# Mutating a minibinder against a SmpA/OmlA family protein

The surface this binder covers has three neighboring parts: an exposed beta-strand edge, a largely nonpolar patch beside a short helix, and a turn that leads into a valine and a tryptophan. It belongs to a SmpA/OmlA family protein from Betaproteobacteria, and the sequence shown may be just one domain of it. Every structure and binding outcome here is a computer prediction, and none has been measured in the lab.

Target sequence: MKQILKAAGRPLLSVLMLASLSACAGWGVGKVQPGEPEAQVRAELGAPTTVYQDGSQHLLEYQRGRMSQATHMARIDADGKLVSYEQVLTMQKFAEIKVGESNKEAVLRIVGQPHEKDYYPRTDLQAWSYGFKEGGVWDSFMTVYFDKSDIVRKMENGPDPLRDPGGGRMHHHR

Starting binder: MSKEKKERIEKKKKKLREKFEKILRAKFRNTTFESTEEYLKNQKAIEKFFKKYKRLLEKIEKQ

Structure prediction before any mutation:
Amino acid sequence: MKQILKAAGRPLLSVLMLASLSACAGWGVGKVQPGEPEAQVRAELGAPTTVYQDGSQHLLEYQRGRMSQATHMARIDADGKLVSYEQVLTMQKFAEIKVGESNKEAVLRIVGQPHEKDYYPRTDLQAWSYGFKEGGVWDSFMTVYFDKSDIVRKMENGPDPLRDPGGGRMHHHR
Amino acid sequence: MSKEKKERIEKKKKKLREKFEKILRAKFRNTTFESTEEYLKNQKAIEKFFKKYKRLLEKIEKQ
């Protein structure tokens, strides 16, 4: 009689909790609000992909994968409270990158980890590339090029090669 | 809305998208920016292009 109570409770509860969590689609948009403690943000969104420091604040990166064209950043203030939660793979966020000034750490804080990394030995450039939905409509590919000092040298925008079979990536040799 | 009307609207939307994709690739494909000023100019131009597309798409959906 003592063994009946062990079998009935735990597997069903675990399944219900997992099913309830998996029903929360949409990249966590609308699940978190400014002012929420970081512990609650992490409970709702899961473990961040990467964490960045930004002065007294820090950023929780949620990279949704190459094919999703989405990365979200949760900004946490010095008191451990959510300031903002936003999609960063946008035309507007790429415009925050300053050619000739931004380094790799600045680019990471603005748009997060790249989907692809390449190196071009002829020009000695490292390249970080991001697939994104440009203007909310078109499948595009932004590449940020860094010189040997890890400073943004140029940026290149074109069709996303994985979503546009006729429009491969353009590589300008310099 | 009838099935025939829905199919006609979807065909028009597909044709509009194909037309704008062709222009996008011809005009904005493989654009390189060696300064932030160059990128900001391109951003303004492509925003106008997308706004026009979205307006035409809305007109089709209202038919």

The binder has 63 residues, so any higher number below belongs to the target. Its short strand pairs with target Met155 and Asn157, its two helices flank Trp138, and its Tyr39 lies against Phe94, Ala95, Met142 and Met155. Each variant is made from, and compared with, the best design so far, called the reference.

1. The first variant changes phenylalanine 50 to tyrosine in the second helix, where the ring rests against target Met91, Glu134, Gly135 and Trp138. Predicted binding is essentially unchanged, and the starting design remains the reference. Tyrosine has the same neighbors, which suggests that its hydroxyl fits but adds little in this setting.

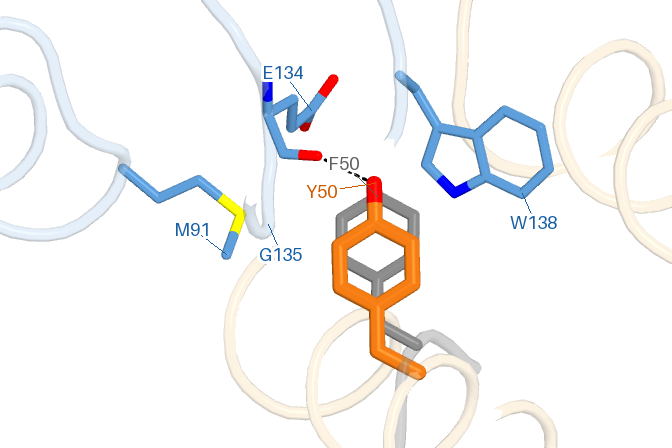
Phenylalanine 50 (old side chain, gray) to tyrosine (new, orange), with target Met91, Glu134, Gly135 and Trp138 in blue. Dashes in these pictures mark polar contacts in a single prediction; only those that persist from model to model count as bonds in the text.

2. Three mutations come together: glutamate 21 to valine, threonine 31 to tryptophan and glutamate 34 to leucine. Glu21 leans on target Trp138, Thr31 pairs its backbone with Asn157, and Glu34 grazes Val99, Arg153 and Lys154. The set is predicted to diminish binding sharply and is discarded. No reliable bound structure emerges, so contacts cannot explain the loss, though a bulky tryptophan might disturb the strand pairing.

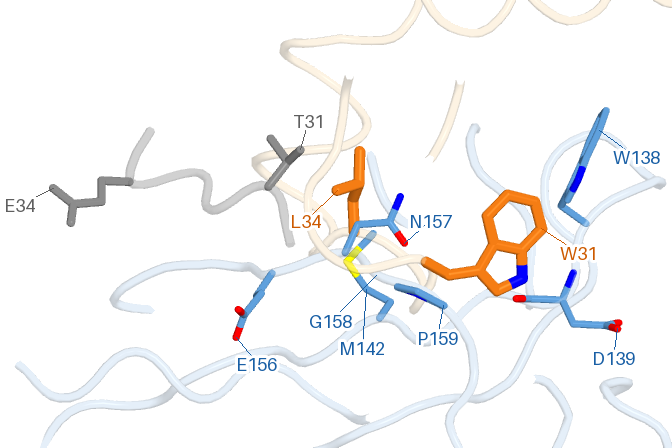
Threonine 31 to tryptophan and glutamate 34 to leucine, overlaid on the reference pose, with target Trp138 and Glu156 through Pro159.

3. Arginine 25 to glutamine is paired with tyrosine 53 to glutamine. The arginine forms a salt bridge with target Asp164, while the tyrosine covers Val137 and Trp138. Predicted binding diminishes, so neither is kept. Neither glutamine holds a lasting contact with the target. Losing the charge pair, the aromatic cover or both could be responsible.

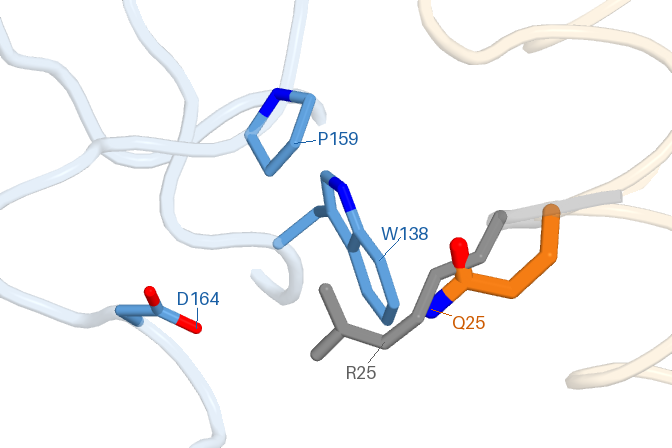
Arginine 25 to glutamine, with target Trp138, Pro159 and Asp164.

4. This variant combines arginine 17 to phenylalanine, phenylalanine 50 to tyrosine and lysine 54 to tyrosine. Arg17 hydrogen-bonds to the target's Val137 backbone but sits near the similarly charged Lys133. Phe50 lies between Met91 and Trp138, and Lys54 bonds to the Gly135 backbone. The combination is predicted to boost binding and becomes the reference. Phe17 now covers Val137 and Trp138, Tyr50 hydrogen-bonds to Glu134, and Tyr54 keeps the Gly135 bond while leaning on Val137. Better burial of nonpolar surface and less charge repulsion plausibly outweigh the contacts lost at Met91 and Gln92. Since Tyr50 alone made little difference, the gain probably needs at least one of its companions.

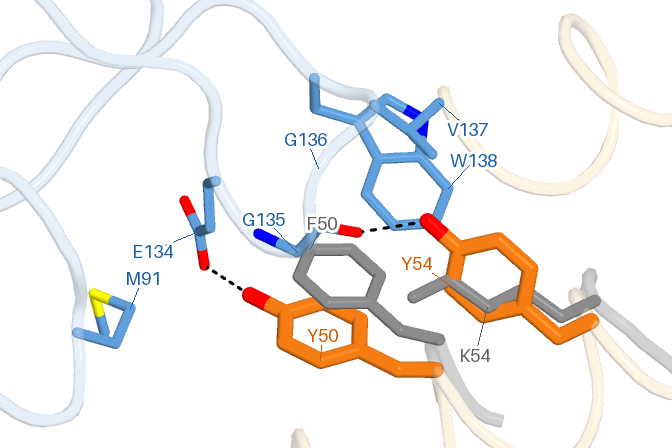
Phenylalanine 50 to tyrosine and lysine 54 to tyrosine, with target Met91 and Glu134 through Trp138.

5. Next come glutamate 21 to phenylalanine and arginine 29 to methionine. Glu21 touches target Trp138 near the acidic Asp164, and Arg29, in the loop before the binder's strand, rests on Pro159. The pair is predicted to diminish binding and is dropped. Phe21 still meets Trp138, and Met29 spreads over Ser140, Gly158 and Pro159, but Tyr50 loses its bond to Glu134 and Tyr39 its packing against Met91. The added nonpolar contact may not repay those losses.

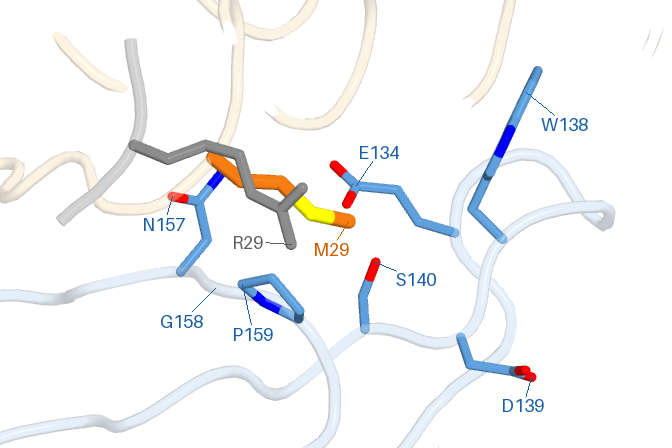
Arginine 29 to methionine, with target Glu134, Ser140, Gly158 and Pro159.

6. The mutations here are glutamate 21 to arginine, threonine 31 to valine and tyrosine 53 to phenylalanine. Glu21 and Tyr53 both touch target Trp138, Tyr53 also meets Val137, and Thr31 pairs with Asn157. Modelled binding diminishes, and the reference stands. The contacts offer no clear reason: all of these survive, and Arg21 even adds a salt bridge to Asp164.

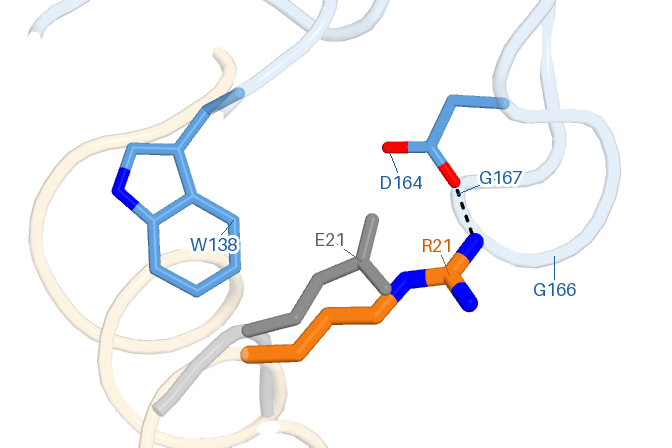
Glutamate 21 to arginine, with target Trp138, Asp164, Gly166 and Gly167.

7. Arginine 25 to asparagine joins glutamate 34 to leucine and threonine 36 to methionine. Arg25 pairs with target Asp164, Glu34 skims the area around Lys154, and Thr36 hydrogen-bonds to the Val99 backbone. Predicted binding holds level, so the reference stays. The salt bridge and hydrogen bond disappear, while Leu34 settles against Lys154 and Met36 against Ala95 and Lys98. New contacts, including some made by binder Arg29, may roughly offset the lost ones.

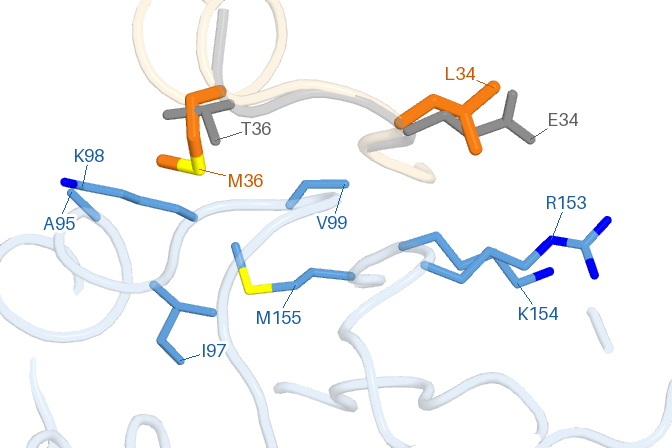
Threonine 36 to methionine and glutamate 34 to leucine, with target Ala95, Lys98, Val99 and Lys154.

8. A single mutation, threonine 31 to isoleucine, alters the strand residue whose backbone pairs with target Asn157. It is predicted to boost binding and is carried forward. The pairing persists, with further hydrogen bonding to Asn157 from the backbones of Ile31 and Phe28. Arg29 also engages Glu134 and Ser140, although Phe49 leaves Trp138. Isoleucine suits beta strands and may seat this segment better. Branching alone is an unlikely explanation, since threonine shares it, as does the valine in variant 6.

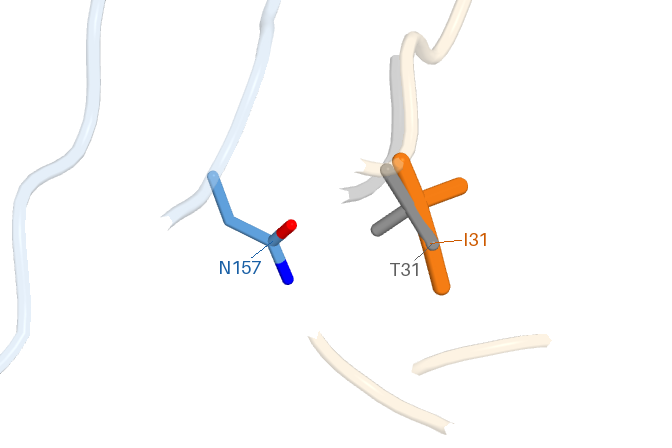
Threonine 31 to isoleucine, beside target Asn157.

9. This variant carries phenylalanine 17 to glutamine, glutamate 21 to arginine and phenylalanine 33 to glutamine. Phe17 covers target Val137 and Trp138, Glu21 touches Trp138, and Phe33 lies on Met155 and Asn157 while pairing with the Met155 backbone. Predicted binding diminishes greatly, and the set is rejected. Gln17 retains only Trp138, and Arg21 shifts to Pro165. Gln33 keeps the backbone pairing and bonds to Asn157, but the ring's packing is gone. Uncovering nonpolar surface at both sites is a likely cost.

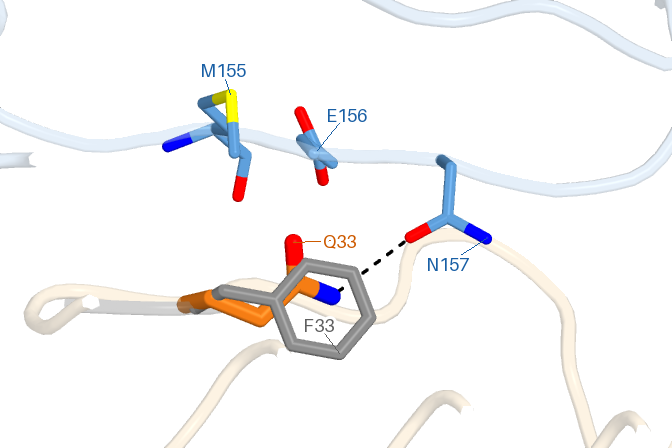
Phenylalanine 33 to glutamine, with target Met155, Glu156 and Asn157.

10. Glutamate 34 to leucine now appears alone, at a loop position that only brushes target Val99, Arg153 and Lys154. Predicted binding hardly moves, and the glutamate stays. Leucine does rest against Lys154, but a contact on the rim probably buries too little to matter. This also hints that the loss in variant 2 owed more to its other mutations.

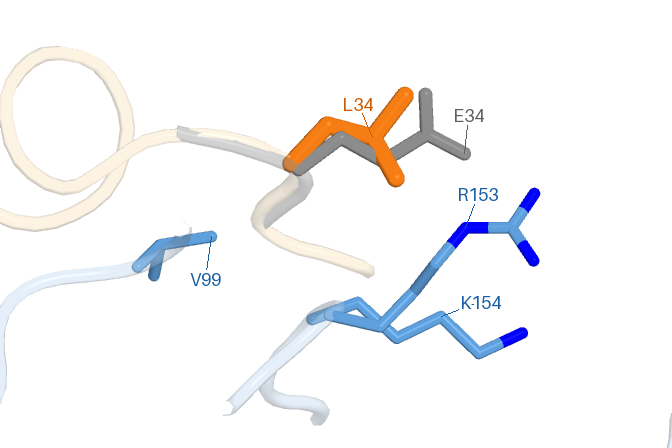
Glutamate 34 to leucine, with target Val99, Arg153 and Lys154.

11. Glutamate 21 to phenylalanine is combined with phenylalanine 33 to aspartate, replacing side chains that touch target Trp138 and the Met155 and Asn157 patch, respectively. Together they are predicted to diminish binding severely, and both are dropped. The binder cannot be placed with confidence, so any reason is tentative. Putting a charge where a ring covered methionine should be costly, but the mutation at 21 may contribute too.

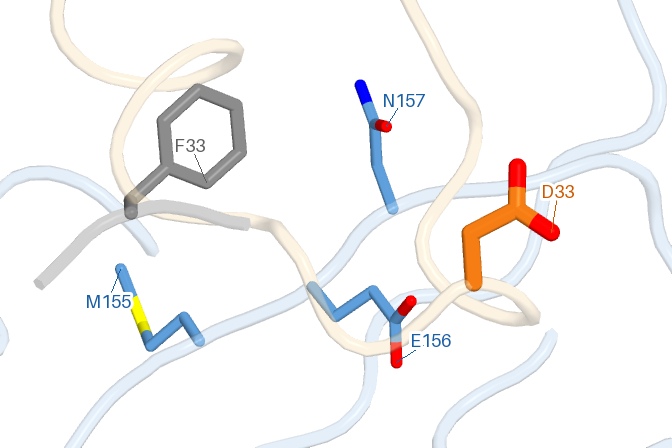
Phenylalanine 33 to aspartate, overlaid on the reference pose, with target Met155, Glu156 and Asn157.

12. The next pair is threonine 32 to aspartate and tyrosine 53 to tryptophan. Thr32 sits against target Lys154, and Tyr53 against Trp138. Computed binding diminishes steeply, leaving the reference in place. Asp32 forms a salt bridge with Lys154 but also approaches the negative Glu156, while Trp53 touches Val137 and Trp138. Charge repulsion, aspartate's poor fit in strands or the larger ring could each outweigh the added contacts.

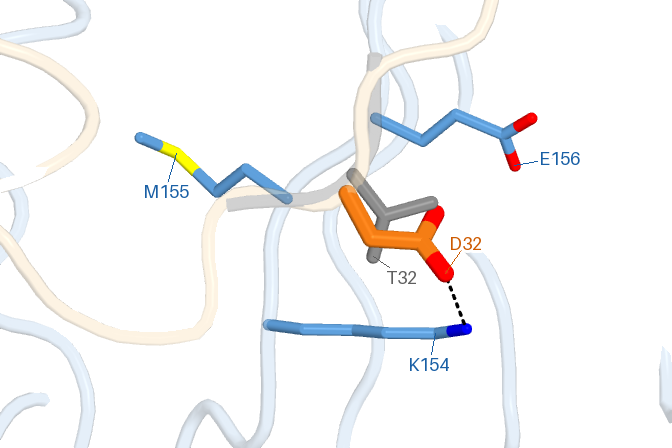
Threonine 32 to aspartate, with target Lys154, Met155 and Glu156.

13. Arginine 29 to histidine comes with glutamine 43 to leucine. Arg29 forms a salt bridge with target Glu134, bonds to Ser140 and lies over Gly158 and Pro159, while Gln43 touches Met91 from the second helix. This variant is predicted to boost binding and takes over as the reference. His29 hydrogen-bonds to Glu134 and still covers Gly158 and Pro159, and Leu43 stays on Met91. Elsewhere, Leu24 reaches Glu134 and Phe49 returns to Trp138. Leucine is a natural partner for methionine, and the compact histidine may let the helices settle closer, but their shares cannot be separated.

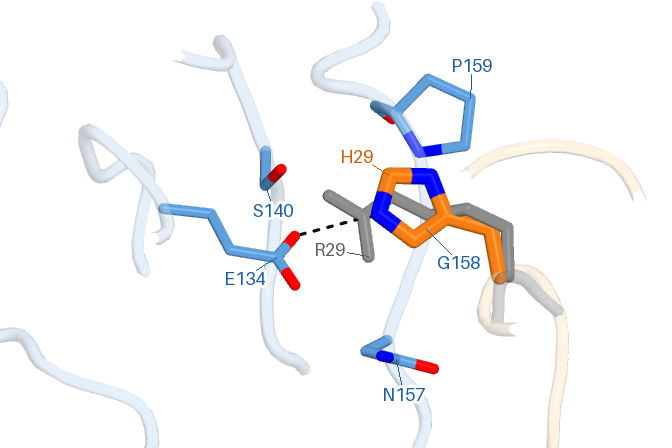
Arginine 29 to histidine, with the old binder overlaid on the new pose beside target Glu134, Ser140, Gly158 and Pro159.

14. Here the mutations are phenylalanine 17 to valine, glutamate 21 to isoleucine and histidine 29 to serine. Phe17 and Glu21 both meet target Trp138, Phe17 also covers Val137, and His29 spans Glu134, Gly158 and Pro159. They are predicted to diminish binding greatly and are not kept. Val17 makes no stable contact, Ile21 just grazes Val137, and Ser29 moves onto Trp138. Tyr50 also trades the Glu134 side chain for its backbone. The shorter residues seem unable to fill the space around Trp138 and Glu134.

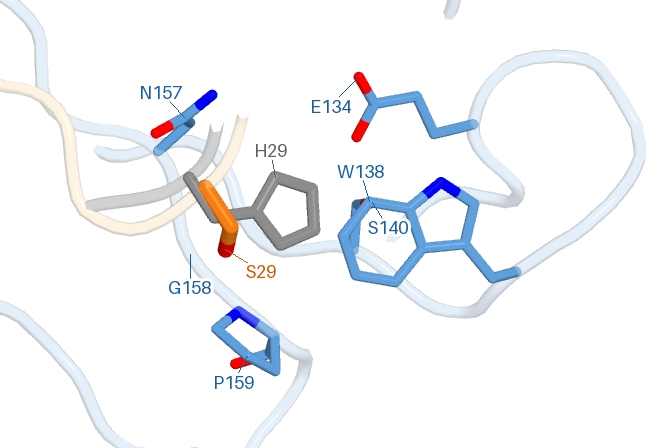
Histidine 29 to serine, with target Glu134, Trp138, Gly158 and Pro159.

15. Leucine 24 to aspartate, glutamate 47 to lysine and tyrosine 54 to leucine alter both helices. Leu24 lies against target Glu134 and Trp138, Glu47 hydrogen-bonds to Gln92, and Tyr54 holds the Gly135 backbone and Val137. Predicted binding is much diminished, so the reference is retained. Asp24 still touches Trp138 but brings a negative charge next to Glu134, which loses its bond to His29. Lys47 scarcely reaches Gln92, and Leu54 has no steady partner. Repulsion and lost hydrogen bonds probably compound each other.

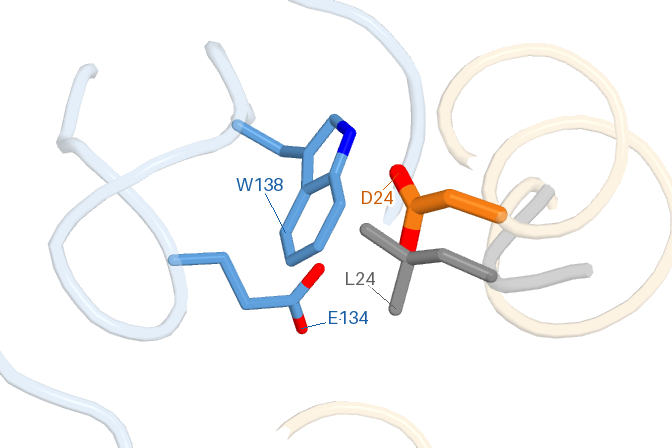
Leucine 24 to aspartate, with target Glu134 and Trp138.

16. Leucine 40 to lysine changes a second-helix residue that makes only glancing contact with target Ala95. The prediction shows no real change in binding, and leucine remains. Lys40 lies against Ala95, and Leu43 picks up Gln92. The position is probably exposed enough for lysine's carbon chain to touch the target while its charge stays in water.

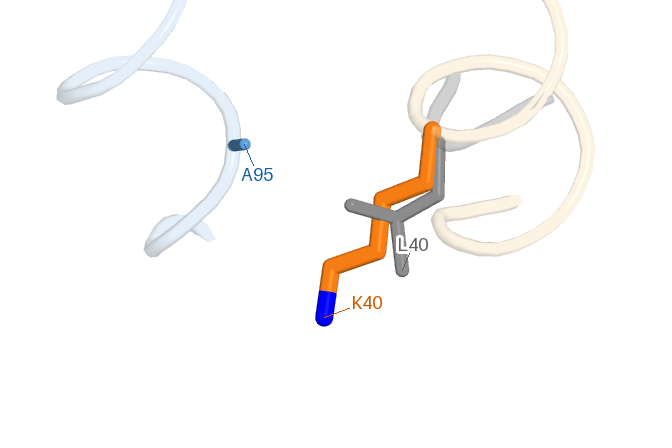
Leucine 40 to lysine, beside target Ala95.

17. Glutamate 21 to aspartate and leucine 43 to serine replace residues resting on target Trp138 and Met91, respectively. The pair is predicted to diminish binding strongly and is set aside. Asp21 now hydrogen-bonds to Trp138, while Ser43 is almost out of reach of Met91. Both side chains offer less carbon surface, and a new hydrogen bond apparently cannot replace that packing.

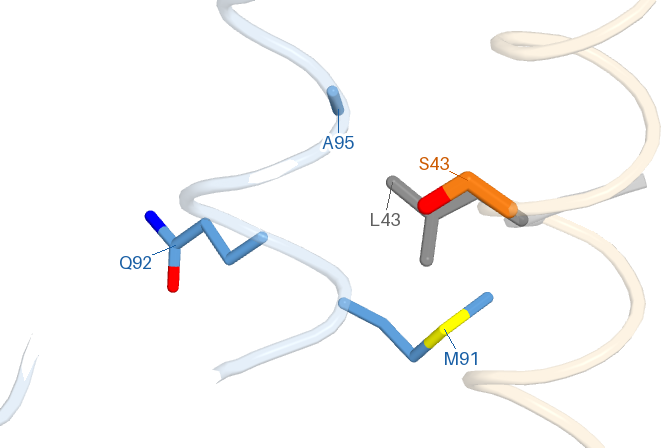
Leucine 43 to serine, with target Met91, Gln92 and Ala95.

18. Isoleucine 31 to tyrosine and phenylalanine 33 to leucine both fall in the binder's strand. Ile31 pairs with target Asn157, and Phe33 both pairs with and covers Met155. Modelled binding diminishes sharply, and neither is adopted. Tyr31 loses the backbone pairing, while Leu33 keeps its backbone bond but no longer covers the methionine. Side chains therefore seem to matter even where the main chain makes the hydrogen bonds.

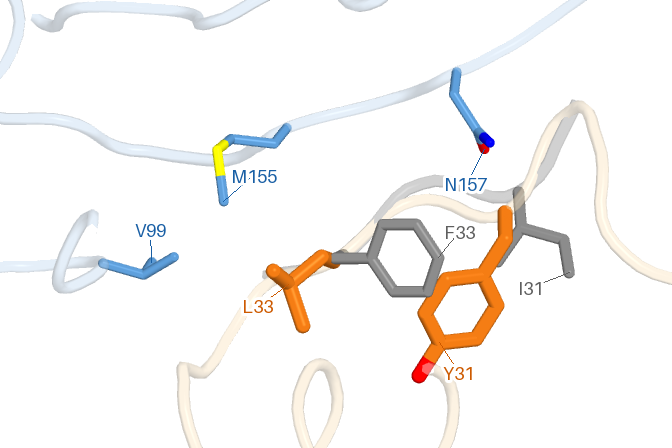
Phenylalanine 33 to leucine and isoleucine 31 to tyrosine, with target Val99, Met155 and Asn157.

The best design overall is variant 13. It carries Phe17, Tyr50 and Tyr54 from variant 4, Ile31 from variant 8, and its own His29 and Leu43. Its interface is modelled with confidence, and its predicted binding is far better than that of the starting design.

Final binder: MSKEKKERIEKKKKKLFEKFEKILRAKFHNITFESTEEYLKNLKAIEKFYKKYYRLLEKIEKQ

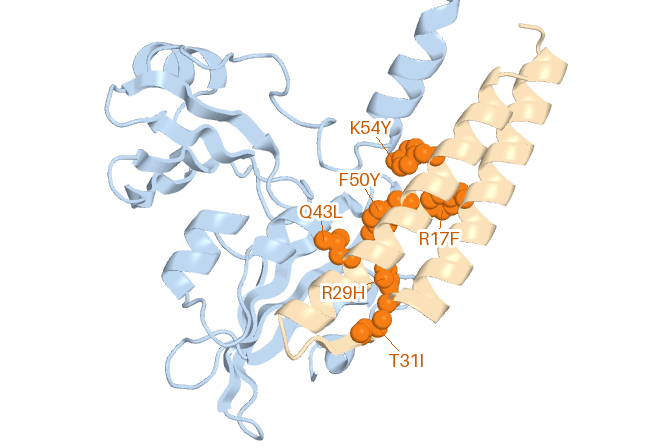
The final complex, with the target in pale blue, the binder in pale orange and side chains that differ from the start as orange spheres.

Along the target's strand edge, the predictions favor backbone pairing with Met155 and Asn157, supported by isoleucine at binder position 31 and phenylalanine at 33. Ile31 is the only mutation that boosts predicted binding when tried alone. Every variant that replaces Phe33 fares far worse, though each also carries other mutations.

Around target Val137 and Trp138, they favor large nonpolar and aromatic side chains: Phe17, Leu24 and tyrosines at 50, 53 and 54. His29 and Tyr50 supply hydrogen bonds to the neighboring Glu134. Glu21 also looks worth keeping, since every variant without it loses ground, although it is never changed alone. On the Met91 patch, the favored design uses Leu43 beside Tyr39, whose broad contact is never tested by mutation.

Binder positions 34 and 40 tolerate the substitutions tried and gain little from them. The predictions, mostly from combined mutations, argue against acidic residues near target Glu134 or Glu156, large rings at binder position 31, and small or polar replacements at 17, 33 and 43. New salt bridges alone are no guarantee of a predicted gain, and the favored designs keep the strand paired and the target's nonpolar side chains covered.